Designing a nanobody against a DUF5629 domain-containing protein

Target, a DUF5629 domain-containing protein: MNFMTTIPTTLLAALEATTMLEIDGLHAWDFSLGEELNVECMDGRERKVWRFTTAQIDAATFDESLQSWVINDGNADHRIICCLDAFTPSDEDDSAQD

Starting nanobody: QVQLVESGGGSVQAGGSLRLSCAASGSTSSINAMAWFRQAPGKGREGVAVIGSSTFYADAVKGRFTISQDNAKNTLYLQMNSLKPEDTAMYYCAAQVRTYYSSSRRRFKNTFYWGQGTQVTVSS

In silico complex, binder last:
């Protein structure tokens, strides 16, 4: 078993930890997590909106091979990537680290 | 209120470089994250890079673009190297303000502010 420490155990925890997400191939950082998850973005001139209930969030499953969440809105599956970037420069431009 | 003003766009040949700047003013201490988005003709506005508690890059720009900021100047940067015609777009600076509903609950609302955009055109 590997030591993957950056994968949250629930979609709810992942949403709290991320500043931006990708949903159905569109990047969105206009999202709110209240009684429901509401996600908005613009696709050209079209405003895209997704809403997911608490039950739907709780039922979401994580696809380890694609590092993404699958969530059903009652009609169709949607794929959410929580953009939890742990970027590490290959040569560490800040040579001094404490 | 946060105001954002982009600069540094222009026309460049494929393989060239540009550096975008975004000056933030107003209630800048409330900003949780800043980002660059872009919108090509006929396409949706898509995220390019985000800087906040961590740094994110869209796959299409990884290794070519670098997001950075100078907190003392409230300025966000995007260094764009090895530019391709597909990078042609209006580039927008964005700021995310996150408001938590309760300290004991992890509920939040994101509110965001946008600049007017700066055009980047990459010709082959």
């Amino acid at each position: 078993m590997n030591f993957m420490t950056t994968i949250p155990t629930t979609l709810l925890a992942a949403l709290e930890a991320t500043t931006m997400l990708e949903i159905d191939g569109l990047h969105a950082w206009d999202f709110s997590l209240g009684e429901e998850l509401n996600v908005e973005c613009m696709d050209g001139r079209e405003r895209k909106v997704w809403r997911f209930t608490t039950a739907q969030i709780d039922a979401a499953t994580f696809d380890e091979s694609l590092q993404s969440w699958v969530i059903n809105d009652g009609n169709a599956d949607h794929r959410i990537i929580c953009c939890l970037d742990a970027f590490t420069p290959s040569d560490e431009d800040d040579s001094a680290q404490d | 209120q946060v105001q954002l003003v982009e600069s540094g766009g222009g026309s460049v040949q494929a393989g060239g470089s540009l550096r975008l700047s975004c000056a933030a003013s107003g209630s800048t201490s409330s900003i949780n994250a800043m980002a660059w988005f872009r919108q090509a003709p006929g396409k949706g506005r898509e995220g390019v890079a985000v800087i906040g508690s961590s740094t994110f890059y869209a796959d299409a720009v990884k290794g070519r673009f670098t997001i950075s900021q100078d907190n003392a100047k409230n300025t966000l940067y995007l260094q764009m190297n090895s530019l391709k015609p597909e990078d042609t777009a209006m580039y927008y600076c964005a700021a995310q303000v996150r408001t938590y509903y309760s300290s004991s609950r992890r509920r939040f609302k994101n509110t965001f502010y946008w600049g007017q955009g700066t055009q980047v055109t990459v010709s082959s």

The target site spans helical Leu15 to Ala17, loop residues Thr18 to Met20, a strand-and-loop stretch from His27 to Glu35, and the Cys83 to Asp85 loop. All structures and binding effects here are model predictions, not experimental findings. Numbering is sequential along each chain, rather than by an antibody scheme. Edited residues belong to the nanobody, and the residues they touch belong to the target.

1. What does p.Phe56Arg + p.Asn110Ile + p.Phe112His do to the starting design? In CDR2, Phe56 contacts Met20, His27 and Cys83. In CDR3, Asn110 hydrogen-bonds to the Phe31 backbone, and Phe112 lies against Trp29 and Asp30. Result: Predicted affinity decreases, and no reliable pose emerges. Replacing two hydrophobic rings with polar groups may cost packing.

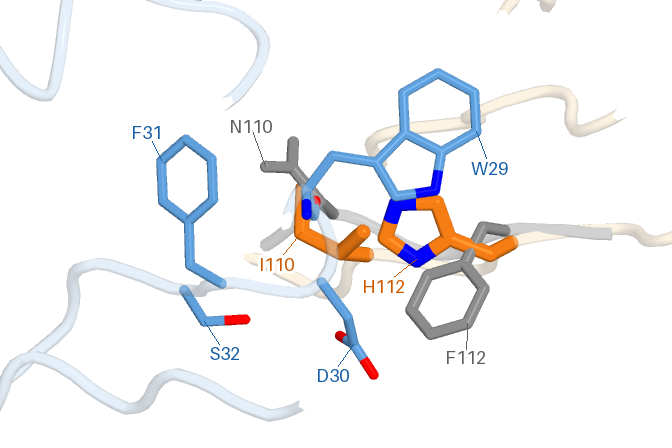
Edits p.Phe112His and p.Asn110Ile near target Trp29, Asp30 and Phe31, with old side chains gray, new ones orange and target residues blue. These views use one predicted model apiece and draw its polar contacts as dashes; some don't hold up in repeat predictions, and the text doesn't count them.

2. How does p.Phe56Val + p.Arg107Leu + p.Asn110Tyr fare? Besides revisiting two positions, it replaces CDR3's Arg107, which touches Gly34 and forms a salt bridge with Glu35. Result: The mutant is less likely to bind, by the model, and its placement is uncertain. Valine may be too short to reach Met20 and His27.

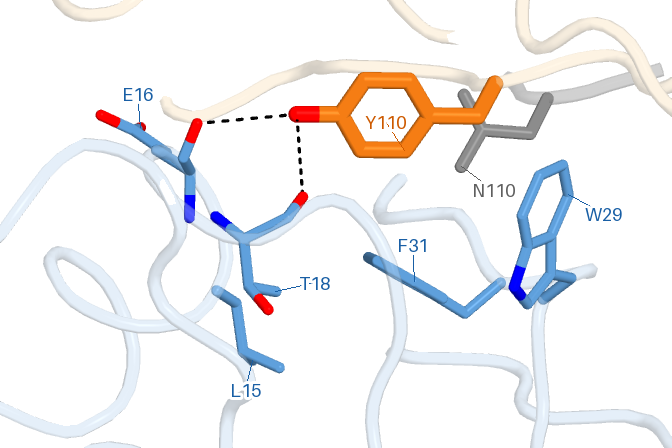
Edit p.Asn110Tyr near target Trp29 and Phe31.

3. What about two added hydroxyls, p.Phe56Tyr + p.Phe108Tyr? Phe108 in CDR3 nestles among Leu15, Glu16, Phe31 and Leu33, pairing backbones with Leu33. Result: Predicted affinity is essentially unchanged. In a shifted pose, Tyr108 keeps those contacts and hydrogen-bonds to the Leu15 backbone, while Tyr56 trades its packing for a bond to the Leu84 backbone. Losses at nanobody Ala33 and Arg98 may offset the gains.

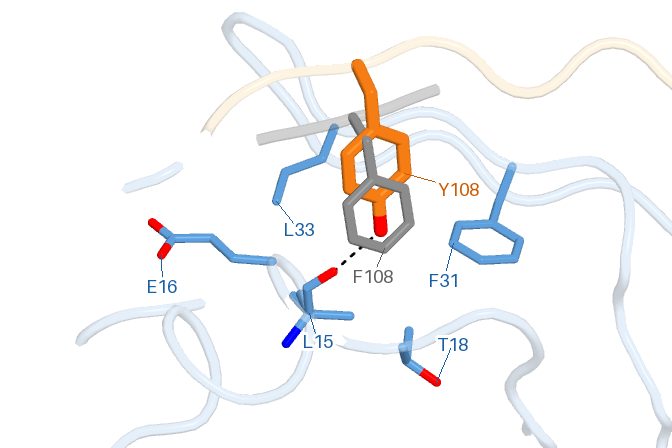
Edit p.Phe108Tyr among target Leu15, Glu16, Phe31 and Leu33.

4. What does p.Phe108Lys do in that same pocket? Result: It is predicted to diminish binding, leaving no dependable pose. A flexible, charged chain probably suits the target's leucines and Phe31 poorly.

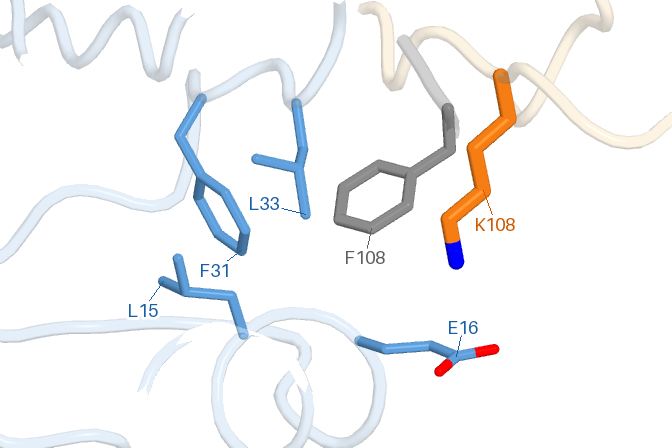
Edit p.Phe108Lys among target Leu15, Phe31 and Leu33.

5. How does p.Phe56Tyr + p.Asn110Phe compare, changing the residues beside Met20 and the Phe31 backbone? Result: The pair is predicted to boost binding and becomes the best design so far. The pose moves: Tyr56 contacts Met20 and hydrogen-bonds to His27, while Phe110 rests against Phe31. Aromatic packing plausibly outweighs the lost asparagine bond, though neither edit is tested alone.

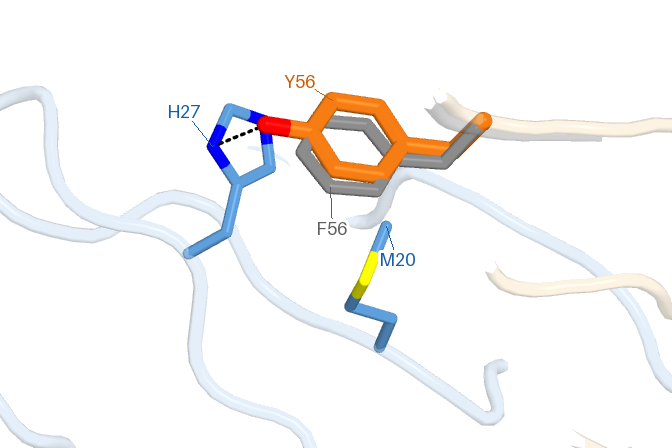
Edit p.Phe56Tyr beside target Met20 and His27.

6. What follows from p.Ala33Ser + p.Ser53Asp + p.Tyr56Met? Ala33 in CDR1 touches Thr19, Ser53 in CDR2 pairs backbones with Asp85, and Tyr56 bonds to His27. Result: This mutant is predicted to bind more weakly, with no settled pose. Asp53 may repel target Asp85, and methionine lacks tyrosine's ring and hydroxyl.

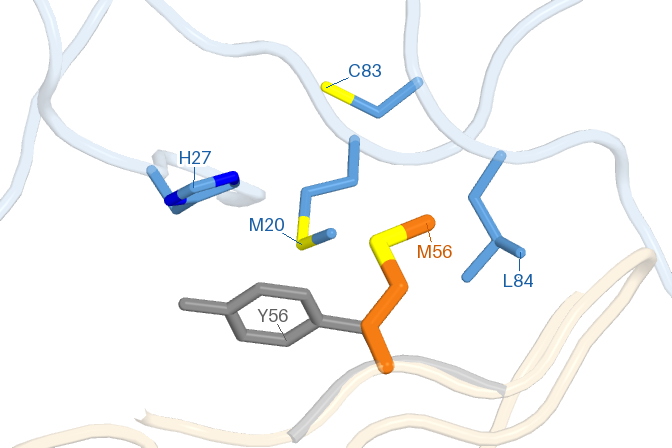
Edit p.Tyr56Met near target Met20, His27 and Cys83.

7. What is the effect of p.Ile31Phe + p.Met34Thr + p.Phe108Ser? The two CDR1 residues graze Phe87, Met34 also brushes Trp29, and Phe108 fills its pocket. Result: Predicted affinity decreases sharply, and the model cannot place the nanobody reliably. Serine probably leaves the pocket empty, although the CDR1 edits may contribute.

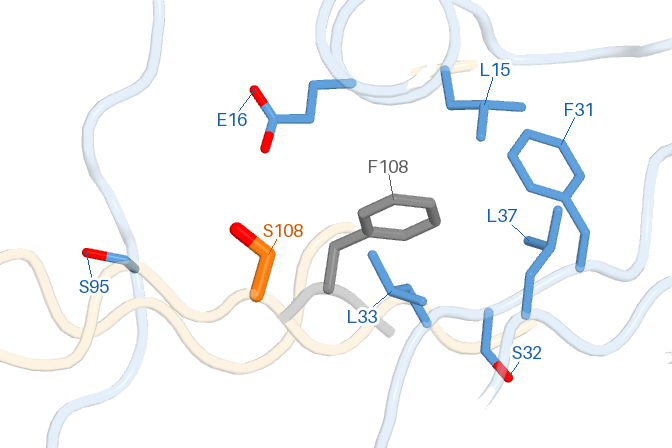
Edit p.Phe108Ser among target Leu15, Phe31 and Leu33.

8. How does CDR3 respond to p.Ala94Leu + p.Tyr100Phe + p.Arg106Val? Ala94 touches Trp29, Tyr100 touches Ala96, and Arg106 contacts Leu12 while forming a salt bridge with Asp58. Result: The edits are predicted to destabilize the complex, whose arrangement becomes unclear. Leucine may crowd Trp29, and valine offers no polar contact.

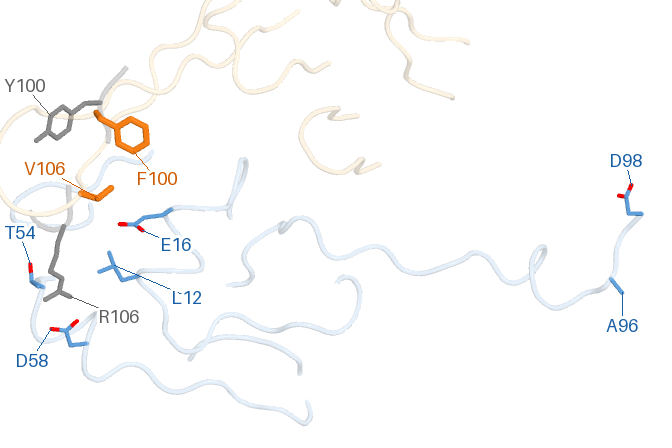
Edits p.Arg106Val and p.Tyr100Phe near target Leu12, Asp58 and Ala96.

9. What happens with p.Gln96Lys + p.Ser102Gly + p.Arg107Tyr, all in CDR3? Gln96 lies against Thr19 and Trp29 and hydrogen-bonds to both backbones, Ser102 has no lasting contact, and Arg107 touches Gly34. Result: Predicted affinity increases, making this the best design so far. Lys96 and Tyr107 retain their predecessors' contacts, and Gly102 adds none. The gain may come from a shifted pose, in which nanobody Arg98, Tyr101 and Arg106 bond to the backbones of target Thr18, Leu33 and Gly34, respectively.

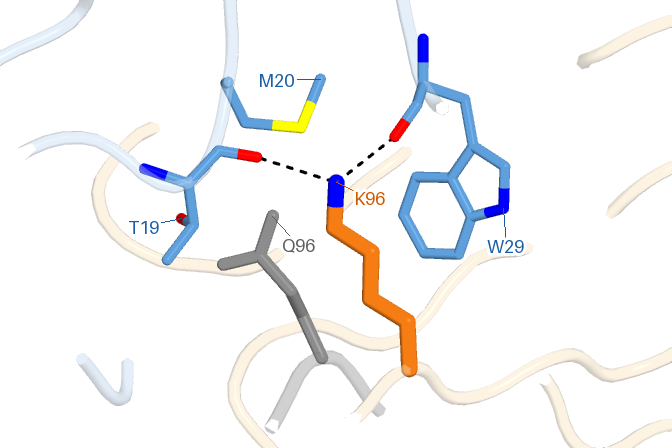
Edit p.Gln96Lys beside target Thr19 and Trp29.

10. Where does p.Tyr56His + p.Lys96Trp + p.Phe112Tyr lead? Tyr56 contacts Met20, His27 and Cys83, Lys96 bonds to Thr19 and Trp29, and Phe112 meets Trp29 and Asp30. Result: The mutant is far less likely to bind, by the model, and lacks a credible pose. Bulky tryptophan probably cannot reproduce lysine's bonds, but the edits are not separated.

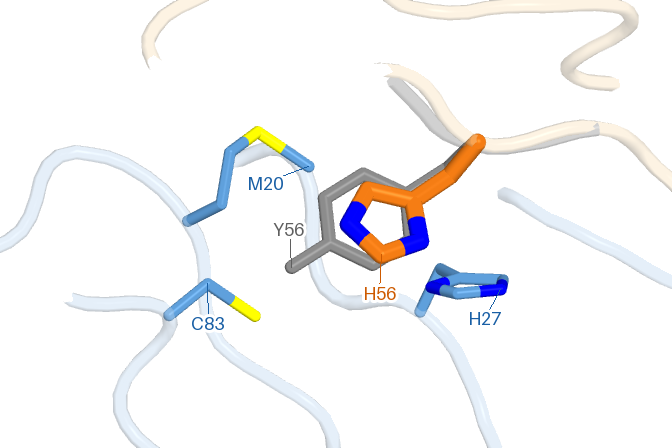
Edit p.Tyr56His near target Met20, His27 and Cys83.

11. What does p.Arg106His do alone? Arg106 now touches Leu12 and Leu33 and hydrogen-bonds to Thr54 and the Gly34 backbone. Result: It is predicted to stabilize the complex and gives the new best design so far. As the pose adjusts, His106 keeps Leu12 and bonds to Glu16, while nanobody Tyr107 bonds to target Glu35. A compact polar ring may fit this helix edge better.

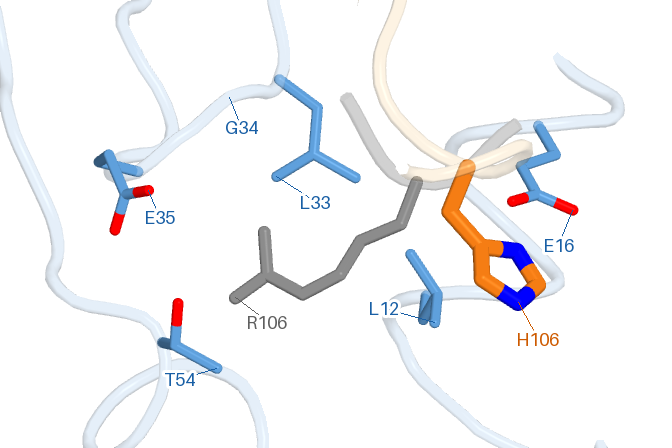
Edit p.Arg106His near target Leu12, Glu16 and Gly34.

12. What comes of p.Ser53Glu + p.Ser54Leu + p.Phe110Ile? Ser53 contacts Asp85, Ser54 skims Leu84, and Phe110 rests on Phe31. Result: The model predicts much weaker binding and finds no trustworthy pose. Again an acid sits near target Asp85, and losing the ring beside Phe31 may add to the cost.

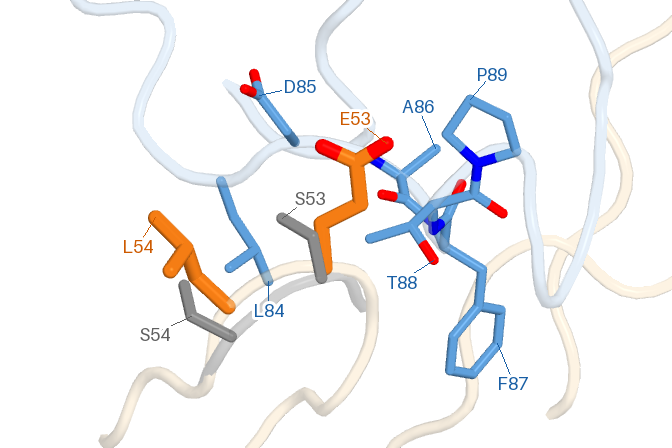
Edits p.Ser53Glu and p.Ser54Leu near target Leu84, Asp85 and Phe87.

13. How does p.Arg98Thr + p.Tyr100Asn compare? Arg98 in CDR3 hydrogen-bonds to the Leu15 and Thr18 backbones, whereas Tyr100 now has no persistent partner. Result: Predicted affinity decreases steeply, with the pose unresolved. Threonine is probably too short to reach the carbonyls at the helix end.

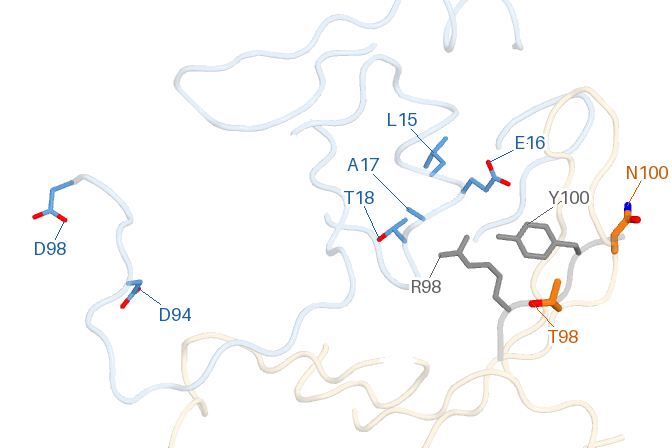
Edits p.Arg98Thr and p.Tyr100Asn near target Leu15, Glu16 and Thr18.

14. What about p.Thr28Ile, at a CDR1 position with no regular target contact? Result: Predicted binding stays about level, and the edit is not kept. Ile28 also stays clear of the target, which likely explains the indifference.

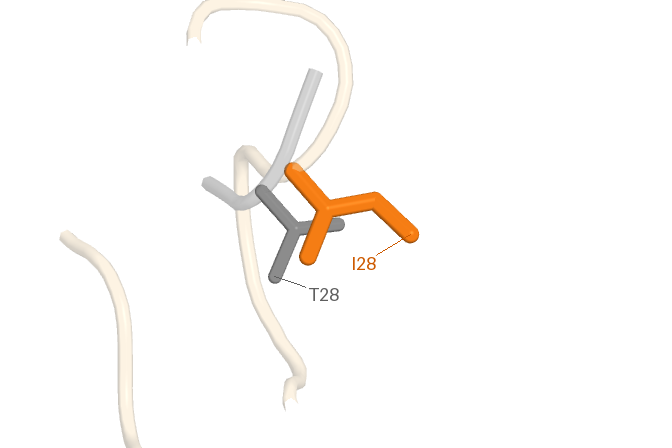
Edit p.Thr28Ile, with no target residue close enough to draw.

15. What does p.Ala35Met do where CDR1 meets Trp29? Result: The mutant is predicted to bind more weakly. Met35 still touches target Trp29, but nanobody Ala33 and Lys96 lose their packing against it. The longer chain seems to displace its neighbors.

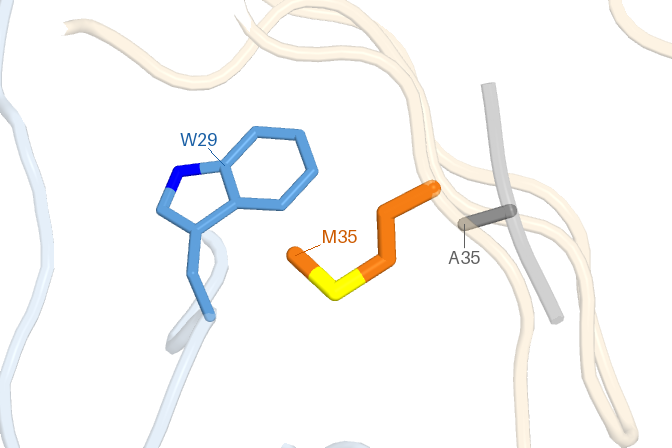
Edit p.Ala35Met beside target Trp29.

16. How does p.Arg105Lys + p.Phe108Leu fare? Arg105 in CDR3 has no stable contact, while Phe108 touches Leu15 and Phe31 through Leu33. Result: The pair is predicted to diminish binding greatly, and no convincing pose remains. The pocket may need an aromatic ring, beyond simple hydrophobicity.

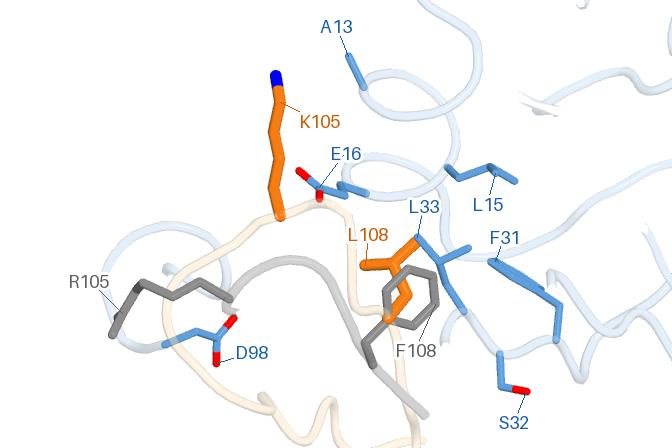
Edits p.Phe108Leu and p.Arg105Lys near target Leu15, Phe31 and Leu33.

17. What follows from p.Asn32Lys + p.Phe112Asn? Asn32 in CDR1 grazes Thr19 and Phe87, and Phe112 covers Trp29 and Asp30. Result: Predicted affinity decreases. Lys32 only brushes Thr19, Asn112 hydrogen-bonds to Trp29, and the shifted pose costs nanobody Arg98 and Tyr107 a bond each. One polar contact apparently cannot replace the ring's packing.

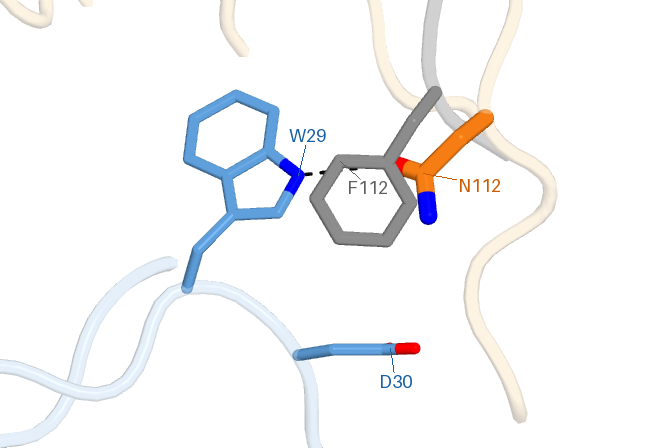
Edit p.Phe112Asn beside target Trp29 and Asp30.

18. What does p.Lys96Leu do at the position bonding to the Thr19 and Trp29 backbones? Result: It is predicted to destabilize the complex severely, leaving the pose undefined. Unlike glutamine and lysine, leucine has no side-chain donor, so those bonds probably matter.

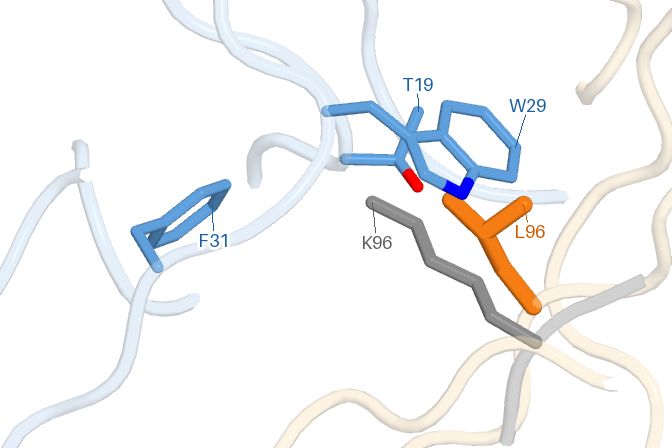
Edit p.Lys96Leu near target Thr19, Trp29 and Phe31.

19. What happens with p.Val50Trp + p.Tyr56His + p.Arg105Tyr? Val50 in CDR2 touches Met20 and Trp29, Tyr56 touches Met20 and His27, and Arg105 has no consistent partner. Result: This mutant is predicted to bind more tightly and is kept. Trp50 retains both contacts, His56 bonds to His27 and contacts Met20 and Cys83, and Tyr105 grazes Glu16. Nanobody Ser53 and Ser54 gain contacts with target Thr18 and Cys83, respectively. A larger ring at 50 may complement a smaller one at 56. His56 also appears in mutant 10, suggesting that its partners there cause that loss.

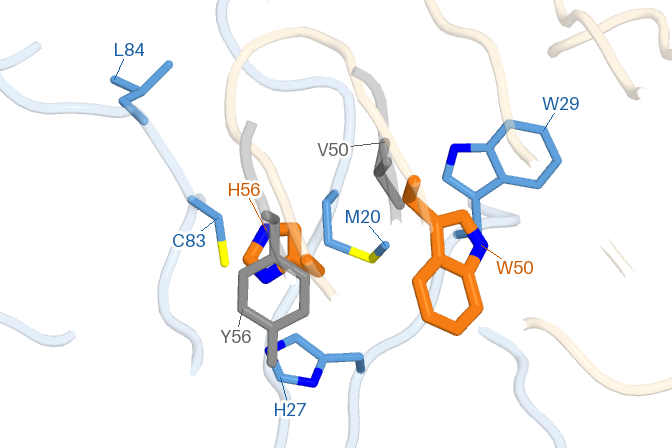
Edits p.Tyr56His and p.Val50Trp near target Met20, His27, Trp29 and Cys83.

Mutant 19 is the best overall, with a confidently modelled interface and far stronger predicted binding than the start. It carries p.Val50Trp + p.Phe56His + p.Gln96Lys + p.Ser102Gly + p.Arg105Tyr + p.Arg106His + p.Arg107Tyr + p.Asn110Phe.

Final nanobody: QVQLVESGGGSVQAGGSLRLSCAASGSTSSINAMAWFRQAPGKGREGVAWIGSSTHYADAVKGRFTISQDNAKNTLYLQMNSLKPEDTAMYYCAAKVRTYYGSSYHYFKFTFYWGQGTQVTVSS

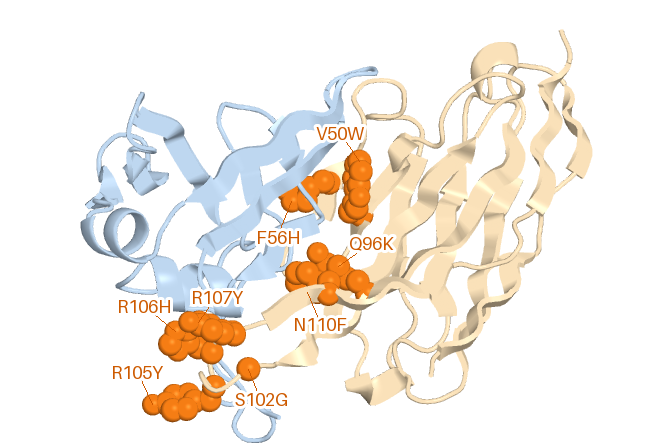
The final complex, target pale blue and nanobody pale orange, with side chains that differ from the start as orange spheres.

For this target, the predictions favor aromatic packing supported by hydrogen bonds to its backbone. Nanobody position 108 needs a ring for the pocket of target Leu15, Phe31 and Leu33, with Phe110 against target Phe31. Target Trp29 is best surrounded by the nanobody's Phe37, Trp50 and Phe112 and its small alanines at 33, 35 and 94. Long donors at 96 and 98 reach the target backbone around Leu15 to Thr19 and at Trp29. A polar ring at 56 suits target His27, serines at 53 and 54 suit the Cys83 to Asp85 loop, and histidine is preferred to arginine at 106.

The predictions argue against lysine at 108, leucine at 96 and methionine at 35, each tested alone. Combined edits also caution against acids at 53, shortening Arg98, and replacing the rings at 108, 110 or 112 with nonaromatic side chains.